A methionine on one of the target's helices sits in the middle of the binding site, with a second methionine further along the helix, a phenylalanine nearby and several acidic side chains around them. The target is phosphoenolpyruvate--glycerone phosphotransferase from Anaerococcus, or possibly one domain of it, and the binder is a helical minibinder of 63 residues. Every structure and every effect on binding here is a computed estimate, and none is measured.

Target sequence: MINILIASHSHKLAEGLTELVGQMAGGVNIEYSGGTEDGELGSNFEEINEKMTRLAEDGLVVFFDLGSSMMNCETAYEMLDDDLKEKVVLAGSPLVESSVQIGVSIDENTELDDIKNMISKYDLNKLDQ

Starting binder sequence: SYNRARRKIRRLVRLAKRDDPDGEGDAEVVRLLRELAADPAVQPSLMRGLTKLAREYFERNAQ

Backbone model:
Amino acid sequence: MINILIASHSHKLAEGLTELVGQMAGGVNIEYSGGTEDGELGSNFEEINEKMTRLAEDGLVVFFDLGSSMMNCETAYEMLDDDLKEKVVLAGSPLVESSVQIGVSIDENTELDDIKNMISKYDLNKLDQ
Amino acid sequence: SYNRARRKIRRLVRLAKRDDPDGEGDAEVVRLLRELAADPAVQPSLMRGLTKLAREYFERNAQ
């Protein structure tokens, strides 16, 4: 079943959004990364890299905000082995709306192409800069 | 800007993941690391990750 990683500059935002999606999605494995290792605003590349690599094995969608979180998610993705990269989708769609809407749609039959199709329906894609 | 850093990182990762027995990419890997280390958009945890990747590249090519 496809896993979720939520990445944000804010620990509180990432944690809170994960709790919301987890209550609504039920049974989806959701992890998050937010803030620096010291708990300040920012991003922790090493945490994102570890979680992305581990969660990719069963298929993974990654939702993120802007700035260093986006750059860290892209970098961790590029550093993945090619066979793992095929199992990961980076969601450049709006963080809150798309993580909730896509998260509740995931079940045992959901494929990564279904996730890509859902992401493509949003007007915003932060990765198309 | 983040876009300049993103392009350099993508290039660095592609270079460092290749087998490069002749060391043709060595100078560019070093140059990109120096530029990214000086870039305020690159946070310390990311810089540590990029440095580890480059170390593995040089260790692999020393074999």

The central methionine is the target's M71. From helix 1 of the binder, Y2, R6 and I9 rest against it, while V13 and K17 lie further along, by the target's E78 and M79. Helix 3 brings S45 and L46 to the target's F45, R48 to its E37 and E46, and L53 to its M79. Each round mutates the running best, which at first is the starting binder.

## Round 1: L53->F

With the starting binder as the baseline, L53->F is predicted to raise affinity for the target. In helix 3, the leucine and the phenylalanine both lie against the target's M79, and the binder's Y2 now also touches the target's S68. A broad aromatic ring pairs well with methionine's polarizable sulfur, so the gain plausibly comes from a better fit to the same partner. F53 joins the running best.

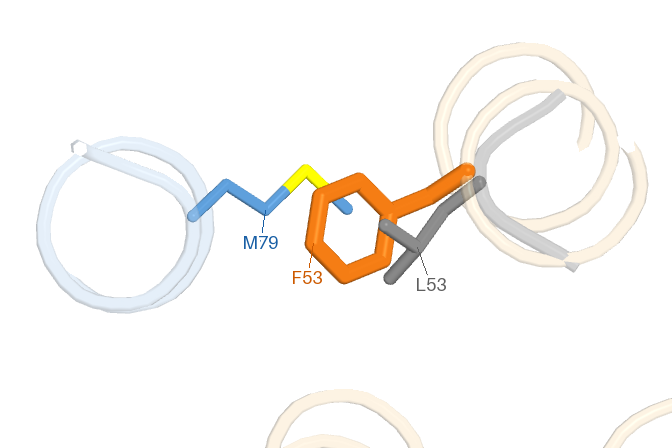
L53->F beside the target's M79, with the old side chain in gray, the new one in orange and target residues in blue. These views use one predicted model apiece and draw its polar contacts as dashes; only those that persist from model to model count as bonds in the text.

## Round 2: G49->S

Put simply, G49->S makes this binder stick to the target far less tightly in the prediction. The glycine, in helix 3, only grazes the target's F45 and M79. Serine presses on F45, but a helical turn away, the binder's S45 loses its hydrogen bond to the backbone of the target's S43 and its packing with the target's N44 and F45. Even a small side chain seems to push the surfaces apart here. G49 stays.

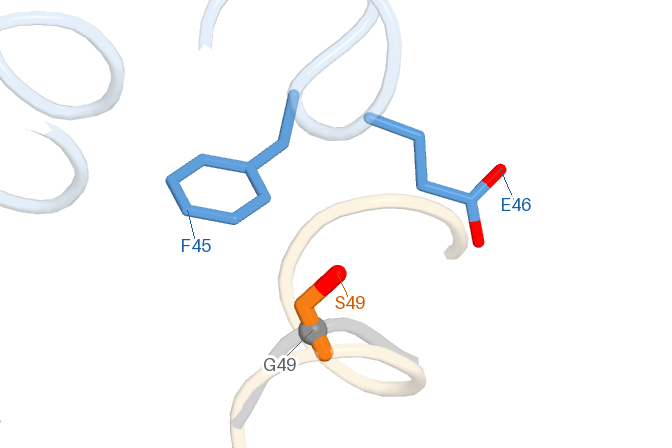
G49->S near the target's F45 and E46.

## Round 3: R48->P

What R48->P does to predicted binding is weaken it greatly. The arginine forms salt bridges with the target's E37 and E46, whereas proline makes no lasting contact. Proline also lacks the backbone NH that a helix uses for hydrogen bonding, so it may distort helix 3 as well as remove a useful charge. New contacts from the binder's Y2 and R10 do not make up the loss, and R48 stays.

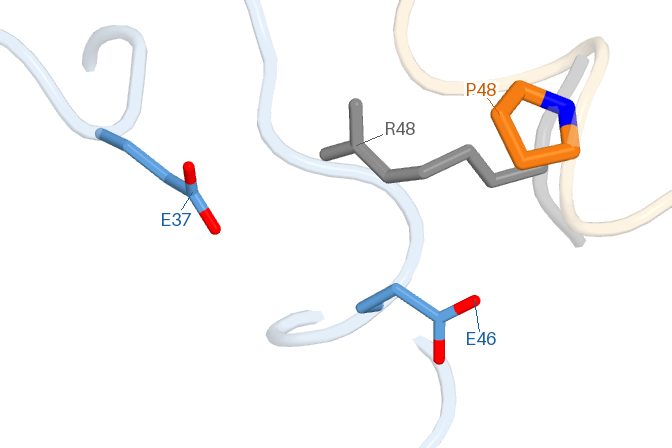
R48->P with the target's E37 and E46.

## Round 4: K17->S

Against the running best, K17->S lowers the expected affinity. From helix 1, the lysine hydrogen bonds to the backbone of the target's E78 and L80 and forms a salt bridge with its D82. Serine is too short to reach any of them. Those interactions apparently outweigh the cost of placing a positive charge near the target's K85, and K17 is retained.

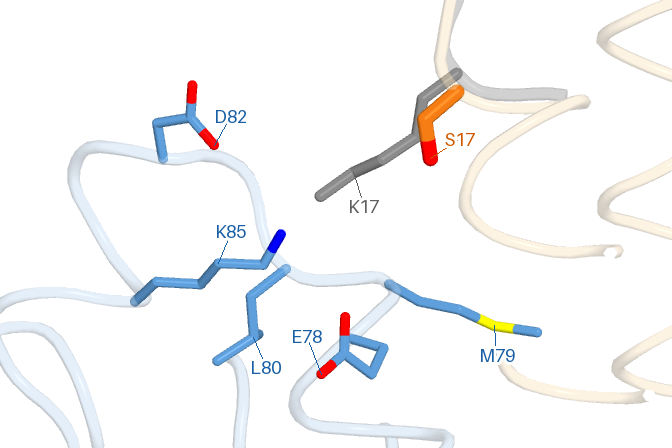
K17->S with the target's E78, M79, L80, D82 and K85.

## Round 5: L46->I

In the model, L46->I makes the binder stick less tightly. The leucine in helix 3 nestles among the target's F45, M71 and T75. Isoleucine keeps these partners and adds N72, so the contacts alone do not explain the decline. Its branch next to the backbone may suit the helix or this recess less well. L46 stays.

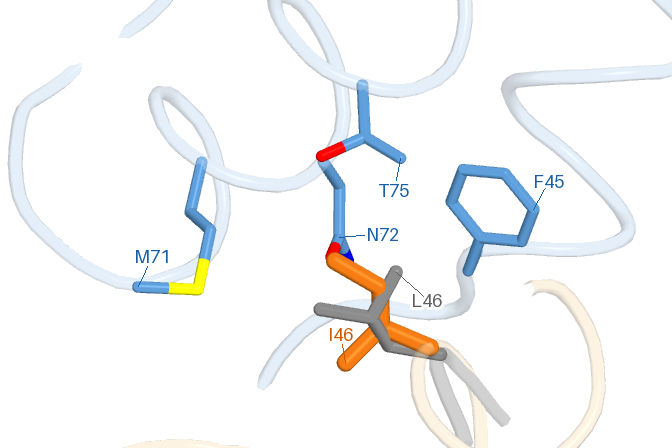
L46->I among the target's F45, M71, N72 and T75.

## Round 6: V13->E

The computed effect of V13->E is to weaken binding severely. The valine in helix 1 lies against the target's E78 and M79, and with glutamate there the model cannot place the binder reliably. A likely reason is that the mutation pushes a negative charge against both a nonpolar methionine and another carboxylate. V13 is kept.

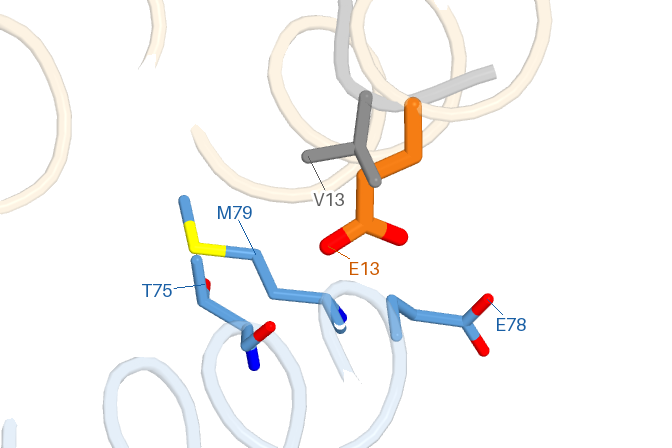
V13->E, with the variant laid onto the earlier design's pose, near the target's T75, E78 and M79.

## Round 7: S45->A

Relative to the running best, S45->A is predicted to lower affinity. This helix 3 serine hydrogen bonds to the backbone of the target's S43 and F45 and fits against its N44 and F45. Alanine merely brushes F45. The two side chains differ only by a hydroxyl, which suggests that this group anchors helix 3 to the target's backbone. S45 remains.

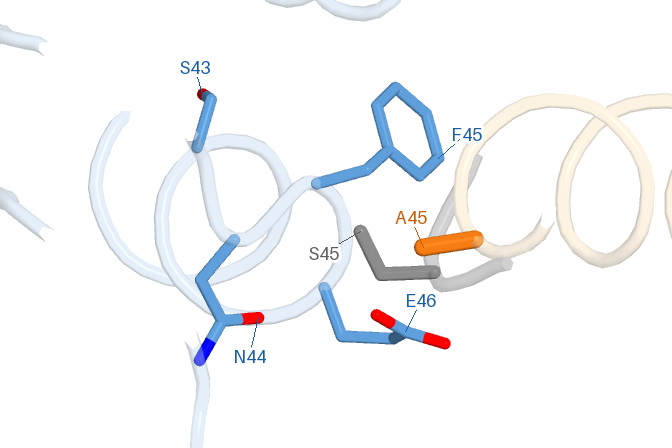
S45->A beside the target's S43, N44, F45 and E46.

## Round 8: R10->K, S45->Q and F53->L

Together, R10->K, S45->Q and F53->L are expected to make the binder hold on less tightly. In helix 1, R10 hardly meets the target's E74, while K10 forms a salt bridge with it and touches E78. The binder's Q45 keeps the hydrogen bond to the target's S43 backbone but loses the one to its F45. L53 still meets the target's M79, but undoes the gain of round 1. The blame cannot be divided with certainty, and all three mutations are dropped.

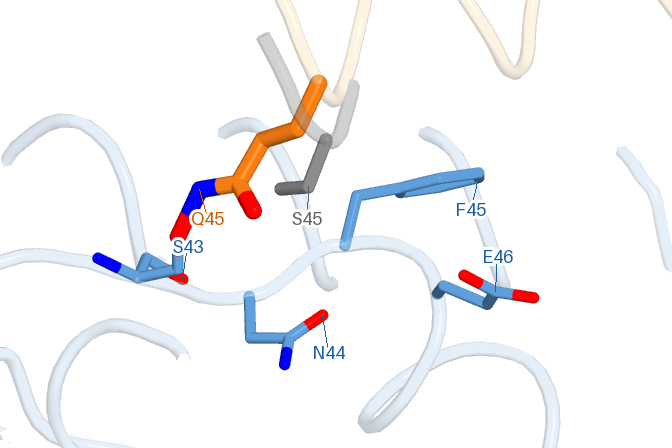
S45->Q with the target's S43, N44, F45 and E46.

## Round 9: R6->M

What R6->M does to modelled binding is strengthen it. The arginine in helix 1 lies on the target's M70 and M71 and forms a salt bridge with its E74. Methionine gives up that bridge and rests on M71 and E74. Meanwhile, the binder's Y2 leaves the target's G67 and S68, settles against M70, and hydrogen bonds to E74 and the M71 backbone.

An exposed salt bridge competes with water and can be worth little. Here a flexible nonpolar side chain probably covers M71 better while freeing E74 for the tyrosine. M6 enters the running best.

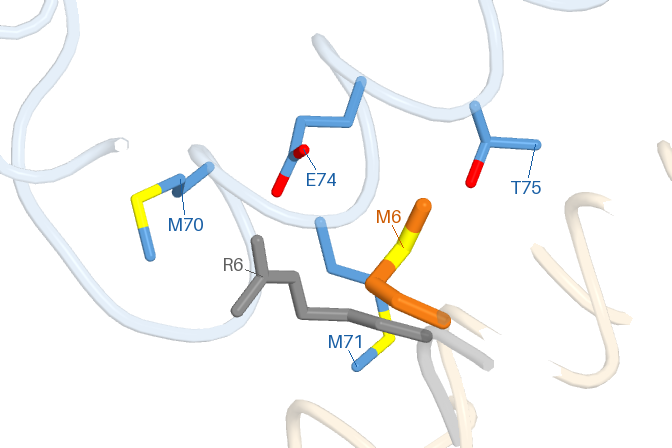
R6->M with the target's M70, M71, E74 and T75.

## Round 10: G25->P

With the running best as the baseline, G25->P keeps predicted affinity about where it is. Position 25 is in helix 2, and neither residue makes a lasting contact with the target. Proline thus appears tolerable at this spot away from the interface, but it offers no clear gain and is not carried forward.

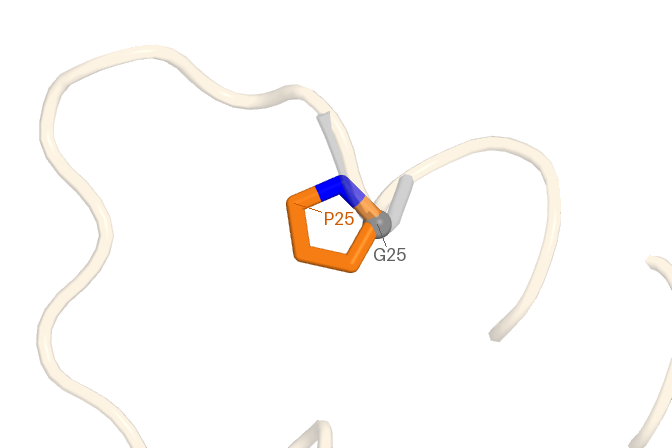
G25->P, with no target residue close enough to be drawn.

## Round 11: K17->R

Put simply, K17->R loosens the binder's predicted grip. Arginine keeps the positive charge, the hydrogen bond to the target's L80 backbone and the proximity to its K85. However, it trades the backbone bond at E78 for one at M79, and loses both the packing on M79 and the salt bridge with D82. Taken with round 4, this suggests that the position needs lysine's particular reach and compact tip as well as its charge. K17 stays.

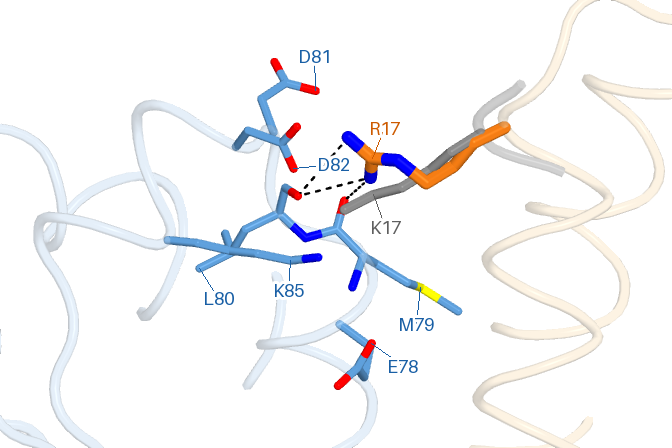
K17->R near the target's E78, M79, L80, D82 and K85.

## Round 12: M6->R, K8->R and A41->L

The combined effect of M6->R, K8->R and A41->L is to weaken computed binding. R6 restores its salt bridge with the target's E74 and reaches the backbone of its L127 and Q129, but no longer covers M71. The binder's Y2 and R10 lose their polar links to E74. Position 8 in helix 1 stays clear of the target, and loop position 41 only skims M71 with either residue. Reversing round 9 is the likeliest cause, though it is not isolated here. None of these mutations is kept.

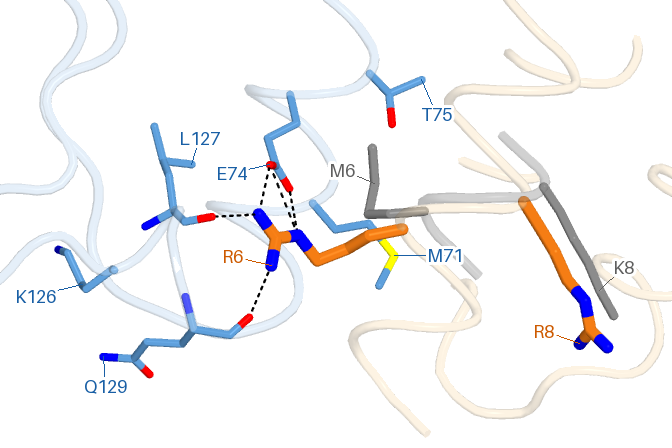
M6->R and K8->R, with the target's M71, E74, L127 and Q129.

## Round 13: Y2->A, L46->F and L50->F

Compared with the running best, Y2->A, L46->F and L50->F lower the expected affinity sharply. No reliable bound arrangement emerges, so only the old contacts can guide us. Alanine removes the ring and hydroxyl with which Y2 engages the target's M70, M71 and E74. In helix 3, the phenylalanines add bulk where L46 fits among the target's F45, M71 and T75, and where L50 lightly touches T75 and M79. Lost contacts, crowding or both could be responsible, and the set is discarded.

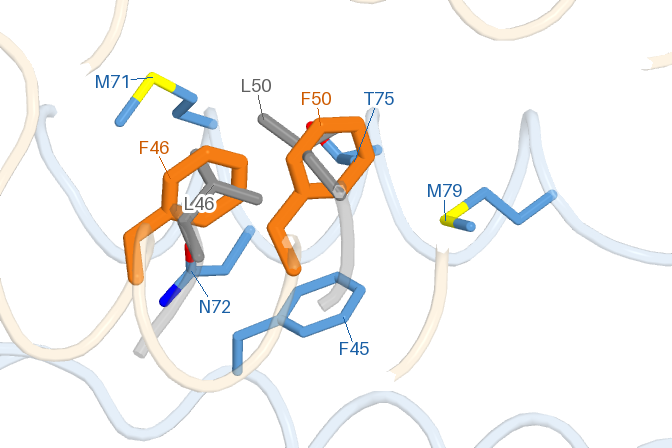
L46->F and L50->F near the target's F45, M71, T75 and M79.

## Round 14: R31->E, A41->E and Q43->D

As a group, R31->E, A41->E and Q43->D make the binder stick more tightly in the prediction. In the loop before helix 3, Q43 touches and hydrogen bonds to the target's S68. The shorter D43 still touches S68 but hydrogen bonds to the target's N72, whose amide is a natural donor to a carboxylate. The binder's A5 also comes to rest on the target's M71.

Position 31 in helix 2 stays off the interface, and position 41 still only skims M71. D43 offers the most visible explanation, but it is not tested alone and cannot take sole credit. All three mutations join the running best.

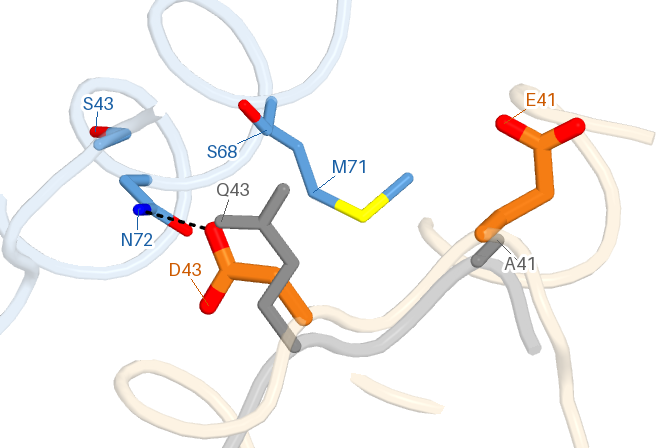
Q43->D and A41->E with the target's S43, S68, M71 and N72.

## Round 15: E41->L, D43->E and S45->A

What E41->L, D43->E and S45->A do to predicted binding is weaken it. L41 remains at the fringe of the target's M71. The longer E43 hydrogen bonds to the target's S68 in place of N72, and A45 loses the serine's bonds to the target backbone. The binder's A5 also lifts off M71. S45->A is unfavorable by itself in round 7, so it probably contributes, while the share of the other two is unknown. The running best is unchanged.

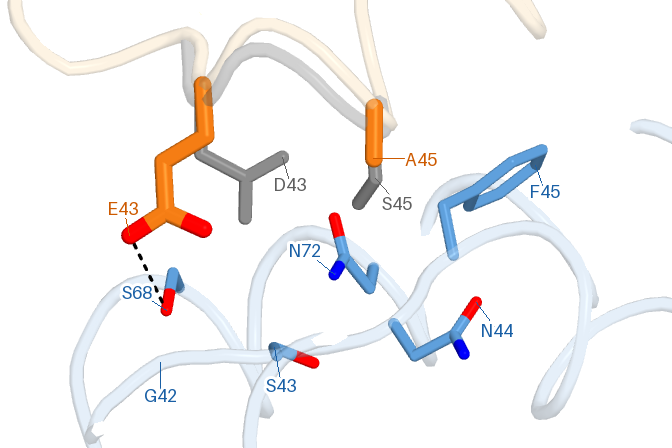
S45->A and D43->E near the target's S43, N44, F45, S68 and N72.

## Round 16: L50->A

Set against the running best, L50->A lowers modelled affinity. The helix 3 leucine only brushes the target's T75 and M79, and alanine keeps just the light touch on M79. So small a change in contacts explains little. The leucine may also support the binder's own fold or shield neighboring contacts from water. L50 stays.

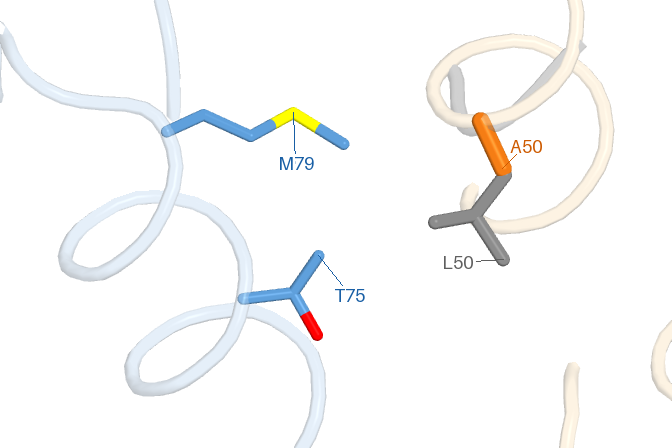
L50->A beside the target's T75 and M79.

## What this target wants

The best design overall comes from round 14 and carries R6->M, R31->E, A41->E, Q43->D and L53->F. It is predicted to bind far better than the starting binder, with a confidently modelled interface.

Final binder sequence: SYNRAMRKIRRLVRLAKRDDPDGEGDAEVVELLRELAADPEVDPSLMRGLTKFAREYFERNAQ

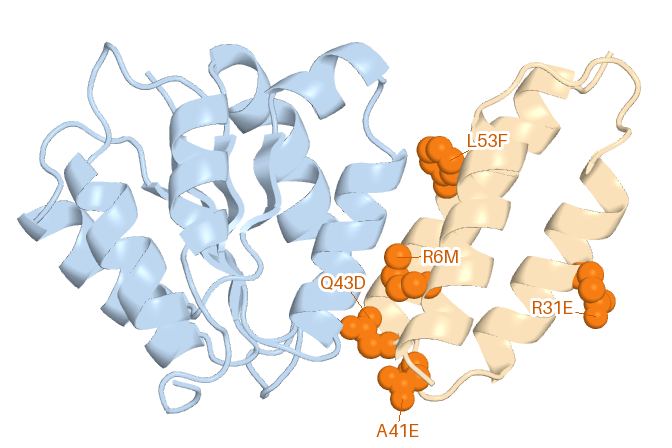
The whole final complex, with the target in pale blue, the binder in pale orange and the side chains that differ from the start as orange spheres.

The predictions favor a nonpolar cover over the target's M71, T75 and M79. In the binder, Y2, A5, M6, I9 and L46 surround M71, while V13 and F53 meet M79. Methionine is preferred to arginine at position 6, phenylalanine to leucine at 53, and leucine to isoleucine at 46 or alanine at 50. Glycine at 49 appears to let helix 3 come close to the target's F45.

Around this core, the predictions favor polar side chains of the proper length. The binder's S45 and K17 hydrogen bond to the target's backbone, R48 pairs with the target's E37, and R10 pairs with its E74 and E78. The binder's D43 reaches the target's N72, although its benefit is seen only together with E31 and E41.

The changes to avoid, on these predictions, are a negative charge at binder position 13, proline at 48, even a small side chain at 49, and removing Y2 while enlarging 46 and 50. Losing the hydroxyl at 45 or exchanging K17 for serine or arginine is also expected to cost affinity, so even a conservative substitution needs checking against the shape of this site.